Scientist: The binder covers a patch of helices and neighbouring loops on a bacterial DinB family protein. The target sequence is: MNELASHLKQIQRAFEGEAWHGPSLMEALDGVDCHMAKRHHVQGVHSIWEIALHTVAWKRAVTHWLESREFTVDEADNFPKPEEGDDAEWEHVLNALRVAQAELLAVVARLTNEKLYQSPPGRETVYSDYLFGIVHHDLYHAGQISLLKKAAQVEFSGGGIK

The starting nanobody, numbered sequentially rather than by an antibody scheme, is: QVQLVESGGGLVQAGGSLRLSCAASGSRIYIADVGWYRQAPGKQRELVAAITIGGVIEYADSVKGRFTISRDNAKNTVYLQMNSLKPGDTAVYYCNLKRWGTKGSEDYWGQGTQVTVSS

Here is the predicted structure of the unmutated complex.
Amino acid sequence: MNELASHLKQIQRAFEGEAWHGPSLMEALDGVDCHMAKRHHVQGVHSIWEIALHTVAWKRAVTHWLESREFTVDEADNFPKPEEGDDAEWEHVLNALRVAQAELLAVVARLTNEKLYQSPPGRETVYSDYLFGIVHHDLYHAGQISLLKKAAQVEFSGGGIK
Amino acid sequence: QVQLVESGGGLVQAGGSLRLSCAASGSRIYIADVGWYRQAPGKQRELVAAITIGGVIEYADSVKGRFTISRDNAKNTVYLQMNSLKPGDTAVYYCNLKRWGTKGSEDYWGQGTQVTVSS
Repeated sequence: MNELASHLKQIQRAFEGEAWHGPSLMEALDGVDCHMAKRHHVQGVHSIWEIALHTVAWKRAVTHWLESREFTVDEADNFPKPEEGDDAEWEHVLNALRVAQAELLAVVARLTNEKLYQSPPGRETVYSDYLFGIVHHDLYHAGQISLLKKAAQVEFSGGGIK
Repeated sequence: QVQLVESGGGLVQAGGSLRLSCAASGSRIYIADVGWYRQAPGKQRELVAAITIGGVIEYADSVKGRFTISRDNAKNTVYLQMNSLKPGDTAVYYCNLKRWGTKGSEDYWGQGTQVTVSS
């Protein structure tokens, strides 16, 4: 098992799951409907919907970095806010996340071990650090989503947070 | 039913500017990748500019620095500001919206708007 293969395995586990790391990103999103996703259950904290879209944005940006493609990021859209999202729109968000993951994995799989300690043109960060970042980012937000689901459960139990 | 309606095309002299608009209905643009493509006679349709979910923006090399893509999520509208136009920019410009359903990608296209740049 080479270093790249280990990165691929960890990237897949952080997203799809195995019991090893606690809830993965998609396991944390399991059972979340559009109503739970779009509400702000904790003051000063992004909704689950905003976090999901942010995670799509992050995977797209890293994919471009790994491909040495030129792009910019509109920071105003980094946590896009739904206004009146429904179940169909929420399903499209979840599918966009799955596609962003699959495209990212395909780019990572085309790297070589020799490239891991090189940087994309114009960047100081080495490829290996981007690959660790993918894992850390998914688990960080999976933790946030898991807490927000519990906050939503308290709200529905009549203990509403004001 | 997703519909995309382009507007803002026309005839303009070289060095001039145009702003294209694409009004979307039946889908919100913030959950999709949106972009502008163009097709000149006898040529293949090519990407001009795209903006993805979460704001990742790309441009074709031939338009970098001259064209700016943007969107207004509240109006559900995508824009293309085209400055310093050249005769080589003459084409039909198409708006595209791409999102992902349970069965794969869903691509939607507008009818196109003609841009003609005279020398």

What does it touch?

Colleague: CDR1 lies against the target's Leu53, Pro82 and Glu89. CDR2 covers target Val56 to His64 and pairs backbones with Thr72 and Asp74. CDR3 rests on the helix carrying target His92 to Val99. All structures and outcomes here are model predictions, untested by experiment.

Scientist: How does the first trial, V56L with W100F, fare?

Colleague: It outperforms the start in silico and becomes the running best. In CDR2, the longer Leu56 keeps target Ala61 and Phe71 and trades His64 for Ala57 and Arg60. In CDR3, Phe100 covers target Asn95, Ala96 and Val99 as tryptophan did, though neighbouring Gly101 loses a hydrogen bond. Neither swap can be credited alone.

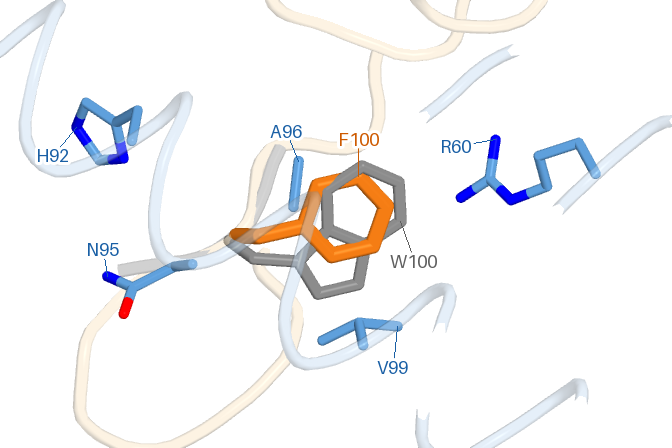
W100F near target Arg60, Asn95, Ala96 and Val99, with the old side chain gray, the new orange and target residues blue. These views use one predicted model apiece and draw its polar contacts as dashes; the text follows the consensus of the predictions, so the two can differ.

Scientist: What about E58Y, in CDR2?

Colleague: It underperforms the running best in silico by a wide margin. Glu58 forms a salt bridge with target Arg69, whereas tyrosine leans on Phe71. The binder's Asn73 also loses its hydrogen bond to target Asp77. Extra packing apparently cannot replace these polar links.

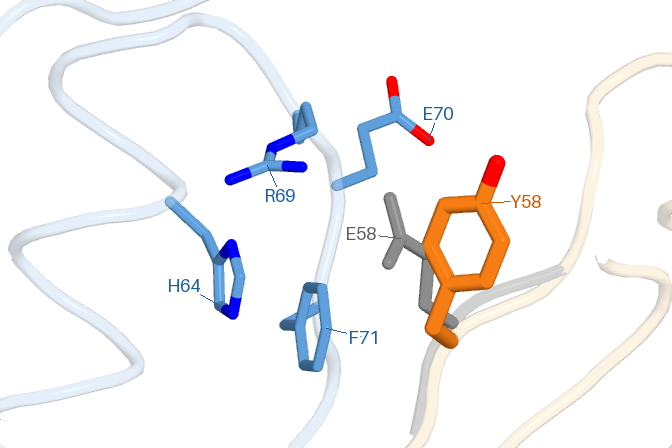
E58Y beside target His64, Arg69 and Phe71.

Scientist: And I31Y in CDR1 with G54L in CDR2?

Colleague: The pair badly underperforms in silico, with no reliable binding position predicted. Ile31 sits against target Glu89 and Val93, while Gly54 grazes Ala57, Asp77 and Asn78. Both swaps add bulk, so either could crowd the interface.

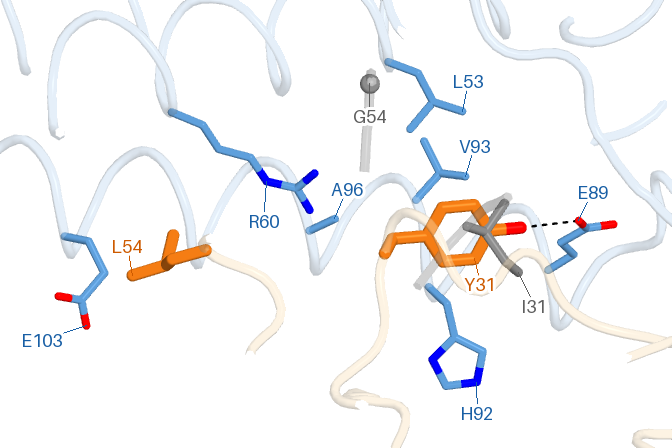
I31Y and G54L with target Leu53, Glu89, His92 and Val93.

Scientist: What does reversing a CDR3 charge with R99E do?

Colleague: It outperforms the running best in silico and is kept. Both side chains rest on target His92. Elsewhere, the binder's Arg28 gains a salt bridge to target Glu83, and Tyr30 bonds to that residue's backbone, although binder Asn73 and Phe100 each lose a hydrogen bond. The benefit may be indirect, through how CDR1 settles.

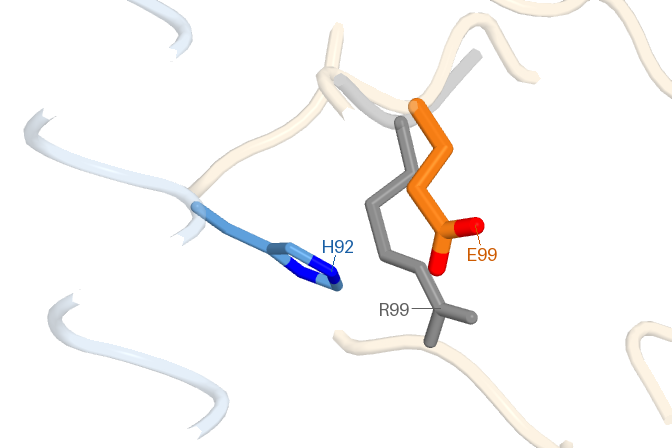
R99E next to target His92.

Scientist: From there, what about G54Q with E99I?

Colleague: That underperforms heavily in silico, and its placement is uncertain. Gly54 skims target Ala57 and the loop from Val73 to Pro80, where glutamine may not fit. Isoleucine also removes the charge beside target His92, so the cause is ambiguous.

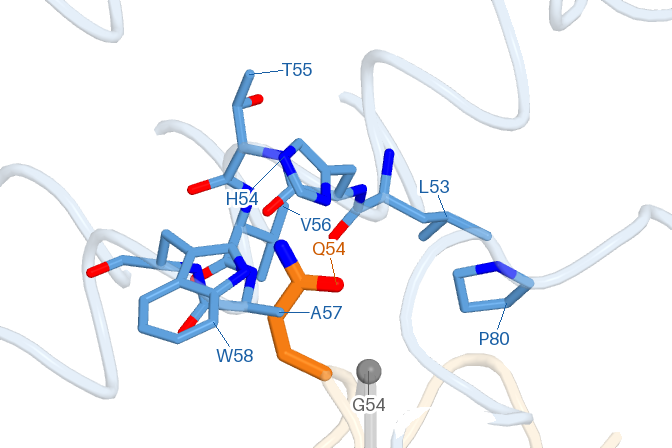
G54Q laid onto the earlier pose, near target Leu53, Ala57 and Pro80.

Scientist: How does F100L compare?

Colleague: It underperforms in silico. The binder's Phe100 spans target Asn95, Ala96 and Val99, but leucine holds only Ala96, and binder Leu56 slips off target Ala57. A broad ring seems to cover this helix face better.

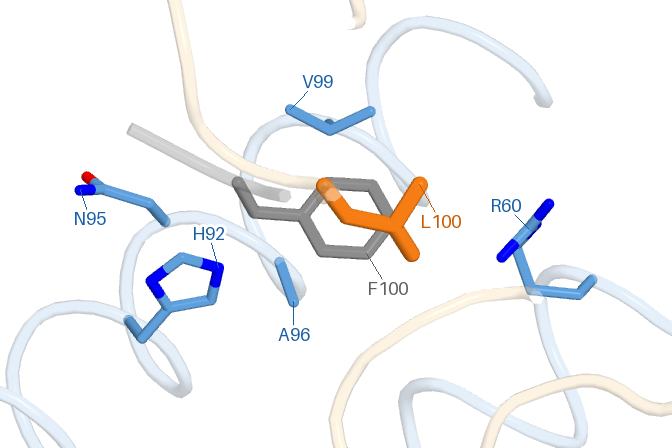
F100L against target Asn95, Ala96 and Val99.

Scientist: And I31V together with G101P?

Colleague: In silico it underperforms severely, yielding no dependable complex. Ile31 now touches target Leu53, Glu89 and His92, and valine has less reach. Gly101 in CDR3 again has a backbone hydrogen bond to target Asn95, which proline, rigid and lacking an amide hydrogen, could disturb.

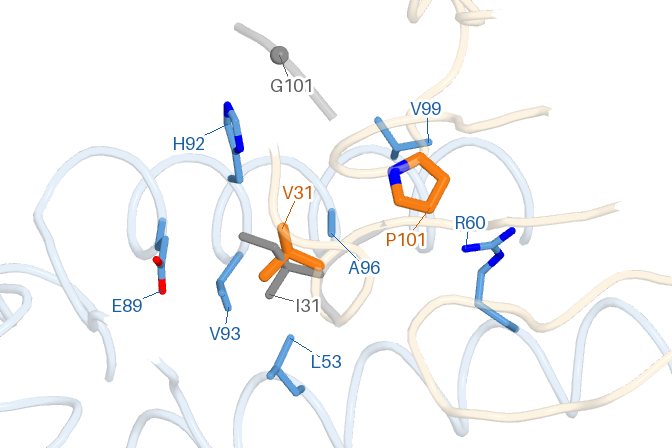
I31V and G101P laid onto the earlier pose, near target Leu53, Glu89 and His92.

Scientist: What happens with R28T and Y30W, both in CDR1?

Colleague: They underperform by a long way in silico. Thr28 hydrogen-bonds to target Glu89 but gives up the Glu83 salt bridge. Trp30 lies on target Trp49, Pro80 and Pro82, without tyrosine's hydrogen bonds to Glu89 and the Glu83 backbone. Thinning that polar network probably matters.

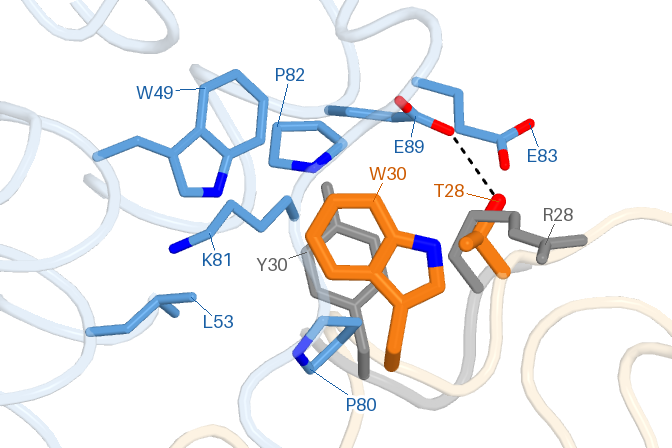
R28T and Y30W among target Trp49, Pro82, Glu83 and Glu89.

Scientist: What about G55D with E58K, in CDR2?

Colleague: This trial underperforms sharply in silico, and no trustworthy arrangement emerges. Gly55 pairs backbones with target Asp74, so aspartate there brings acid near acid. Lys58 would likewise face target Arg69 with a like charge, in place of a salt bridge.

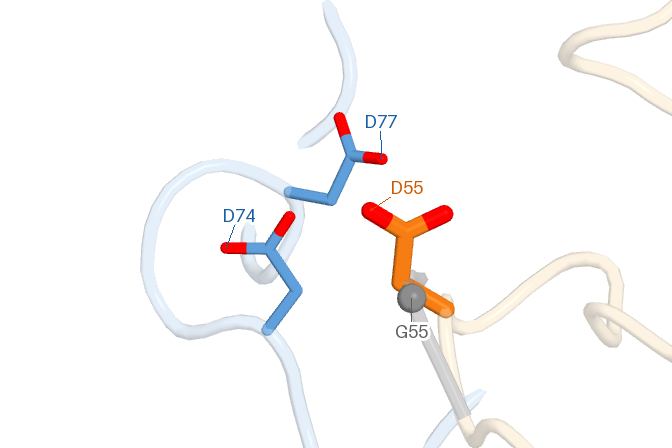
G55D laid onto the earlier pose, beside target Asp74 and Asp77.

Scientist: And G55D alone?

Colleague: It too underperforms greatly in silico, again without a credible placement, so this swap suffices. Repulsion from target Asp74 and Asp77 is plausible, and the backbone pairing may also need glycine's flexibility.

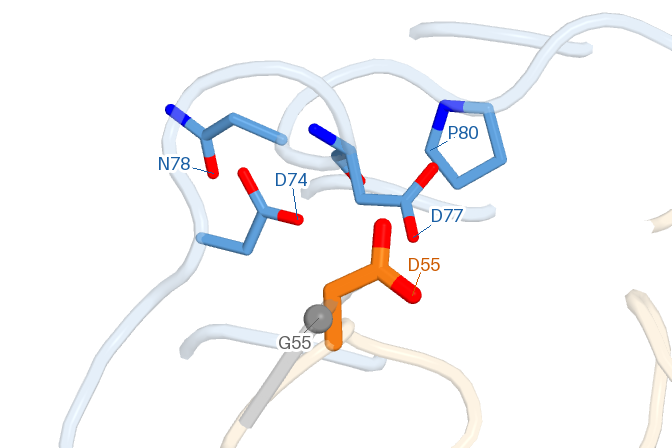
G55D laid onto the earlier pose, with target Asp74, Asp77, Asn78 and Pro80.

Scientist: How about Y30D with G54A?

Colleague: Together they underperform drastically in silico, leaving the binder's position unresolved. Aspartate removes Tyr30's ring from target Leu53 and Pro82 and puts negative charge near Glu83 and Glu89. Alanine adds only a methyl at binder position 54, but its share is unknown.

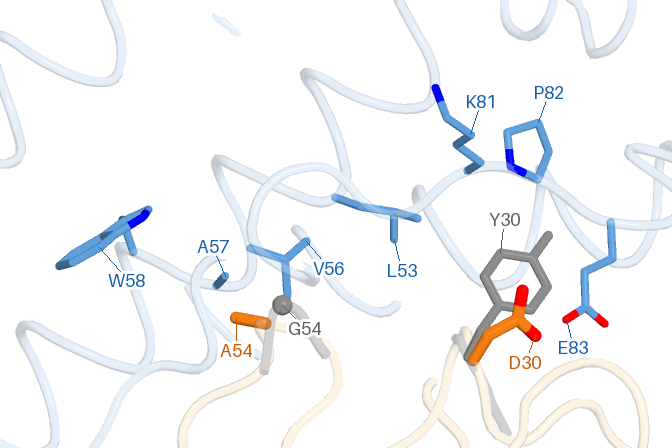
Y30D and G54A laid onto the earlier pose, near target Leu53, Ala57, Pro82 and Glu83.

Scientist: What do F100Y and G104I do in CDR3?

Colleague: They roughly match the running best in silico and are not kept. Tyr100 preserves the ring's packing and adds a hydrogen bond to target Arg60, without evident benefit. Gly104 only brushes target Val99, and isoleucine finds no lasting partner.

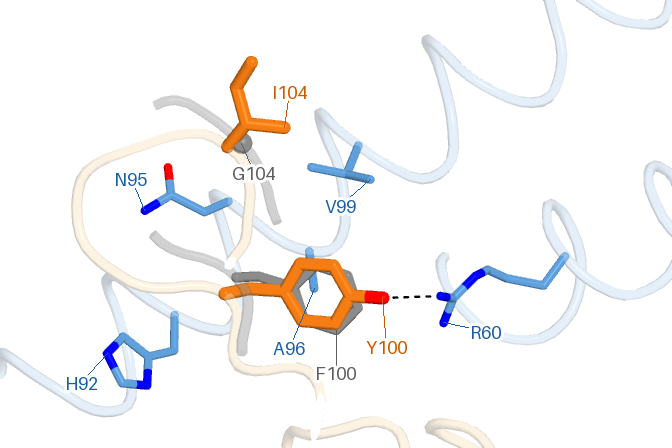
F100Y and G104I with target Arg60, Asn95, Ala96 and Val99.

Scientist: And Y30F with G101S?

Colleague: That combination underperforms in silico. Lacking the hydroxyl, Phe30 makes neither of tyrosine's hydrogen bonds and touches just target Trp49 and Pro82. Ser101 loses the bond to target Asn95, and binder Arg28 switches its salt bridge from Glu83 to Glu89. Either swap could be responsible.

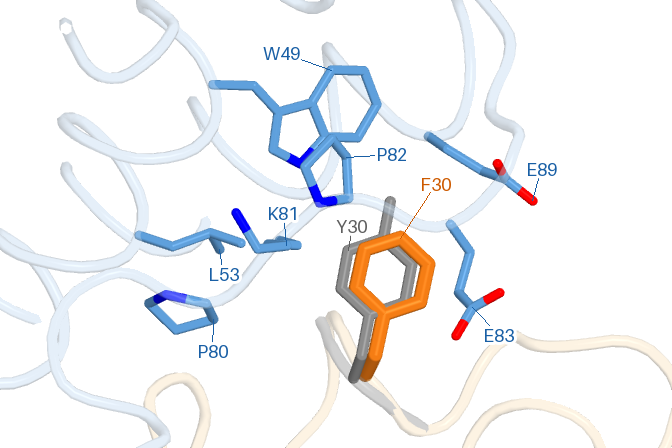
Y30F near target Trp49, Pro82, Glu83 and Glu89.

Scientist: How does L56R with G101P turn out?

Colleague: It underperforms steeply in silico, with no convincing docked position. The binder's Leu56 nestles among target Ala57, Arg60, Ala61, Phe71 and Val73, a largely nonpolar spot where another positive charge seems unwelcome. Proline again threatens the bond to target Asn95, so arginine's effect is not isolated.

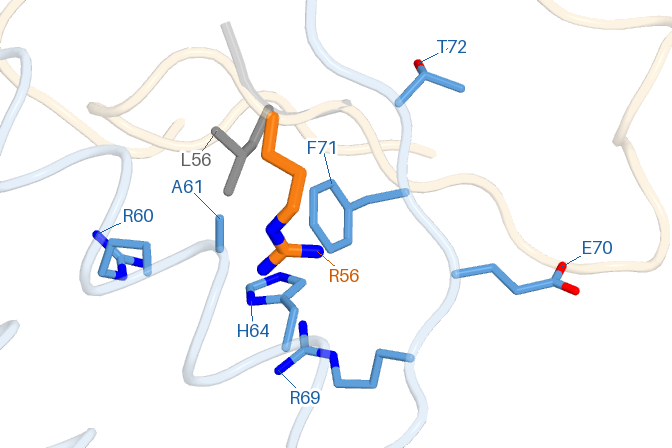
L56R laid onto the earlier pose, among target Arg60, Ala61, His64 and Phe71.

Scientist: What about I53V, in CDR2?

Colleague: It comes out about level in silico, so isoleucine stays. The shorter valine keeps target Val56 and lets go of target Leu53, a contact that seems dispensable from this position.

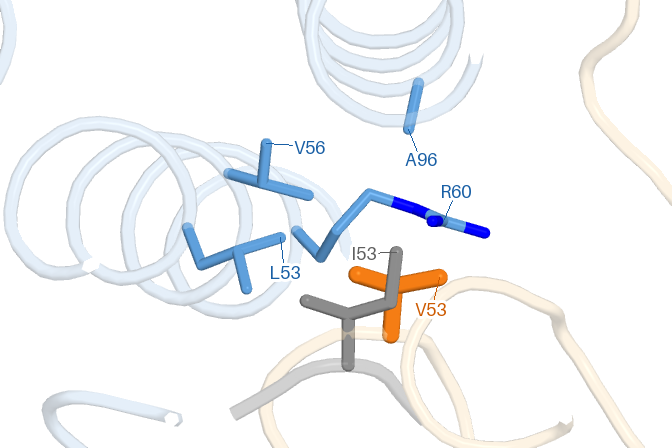
I53V facing target Leu53 and Val56.

Scientist: And T52L in CDR2 with S105V in CDR3?

Colleague: This pair outperforms the running best in silico and replaces it. Val105 settles against target Val99, which serine only grazed. Leu52 lightly touches target His64 as well as Arg60. The binder's Gly54 and Glu58 also gain hydrogen bonds to target Asn78 and His64, respectively. Either swap may contribute.

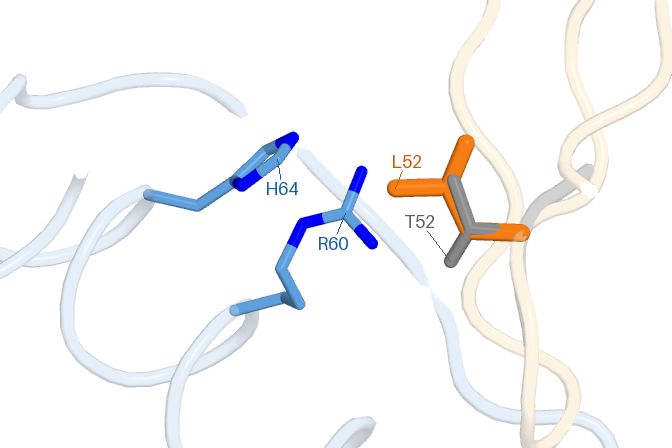
T52L near target Arg60 and His64.

Scientist: What does V105T do to that design?

Colleague: It makes little difference in silico, and valine remains. Threonine is similar in shape but more polar, and scarcely meets target Val99. That suggests this packing alone does not explain the previous gain.

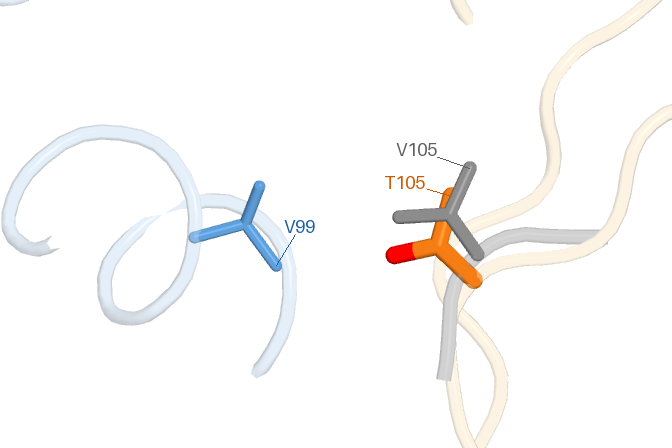
V105T beside target Val99.

Scientist: And R28K with T102P?

Colleague: They are about even with the running best in silico and are not adopted. Lys28 stays against target Glu83 and Glu89 without the salt bridge. In CDR3, Pro102 gives up threonine's contact with target Glu91 and just brushes Asn95. Neither lost contact looks essential.

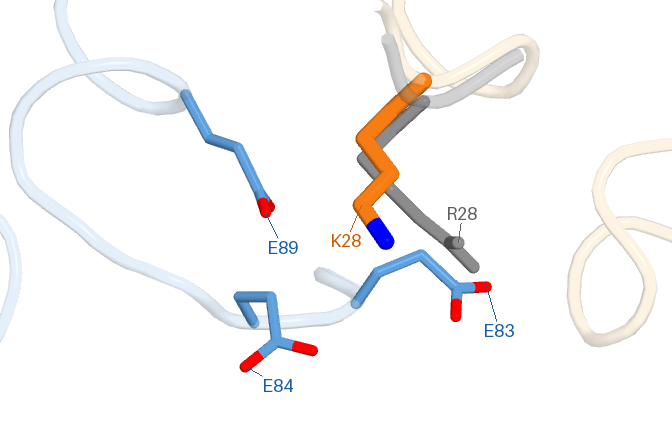
R28K near target Glu83, Glu84 and Glu89.

Scientist: Which design is best overall?

Colleague: The one carrying T52L, V56L, R99E, W100F and S105V. It far outperforms the start in silico, with a confidently predicted interface. Its sequence is: QVQLVESGGGLVQAGGSLRLSCAASGSRIYIADVGWYRQAPGKQRELVAAILIGGLIEYADSVKGRFTISRDNAKNTVYLQMNSLKPGDTAVYYCNLKEFGTKGVEDYWGQGTQVTVSS

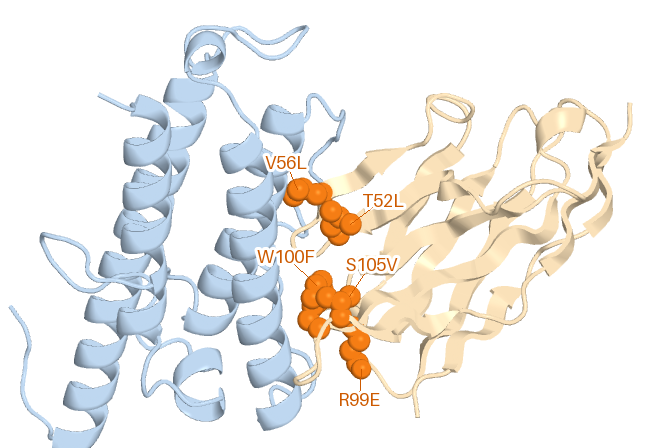
The whole final complex, target pale blue and binder pale orange, with side chains that differ from the start as orange spheres.

Scientist: So what does this target want from a binder?

Colleague: The predictions favor tyrosine at binder position 30, offering a ring and hydrogen bonds around target Pro82, Glu83 and Glu89, with isoleucine at 31. In CDR2 they favor glycine at 55 against target Asp74, a nonpolar side chain such as leucine at 56, and glutamate at 58 for target Arg69. In CDR3 they prefer glutamate to arginine at 99, and phenylalanine or tyrosine at 100 over the target helix. Binder positions 53 and 105 tolerate modest changes.

They argue against aspartate at binder position 55, tyrosine at 58 and leucine at 100. Glycine also looks safest at 54 and 101, though those positions only ever change alongside another swap.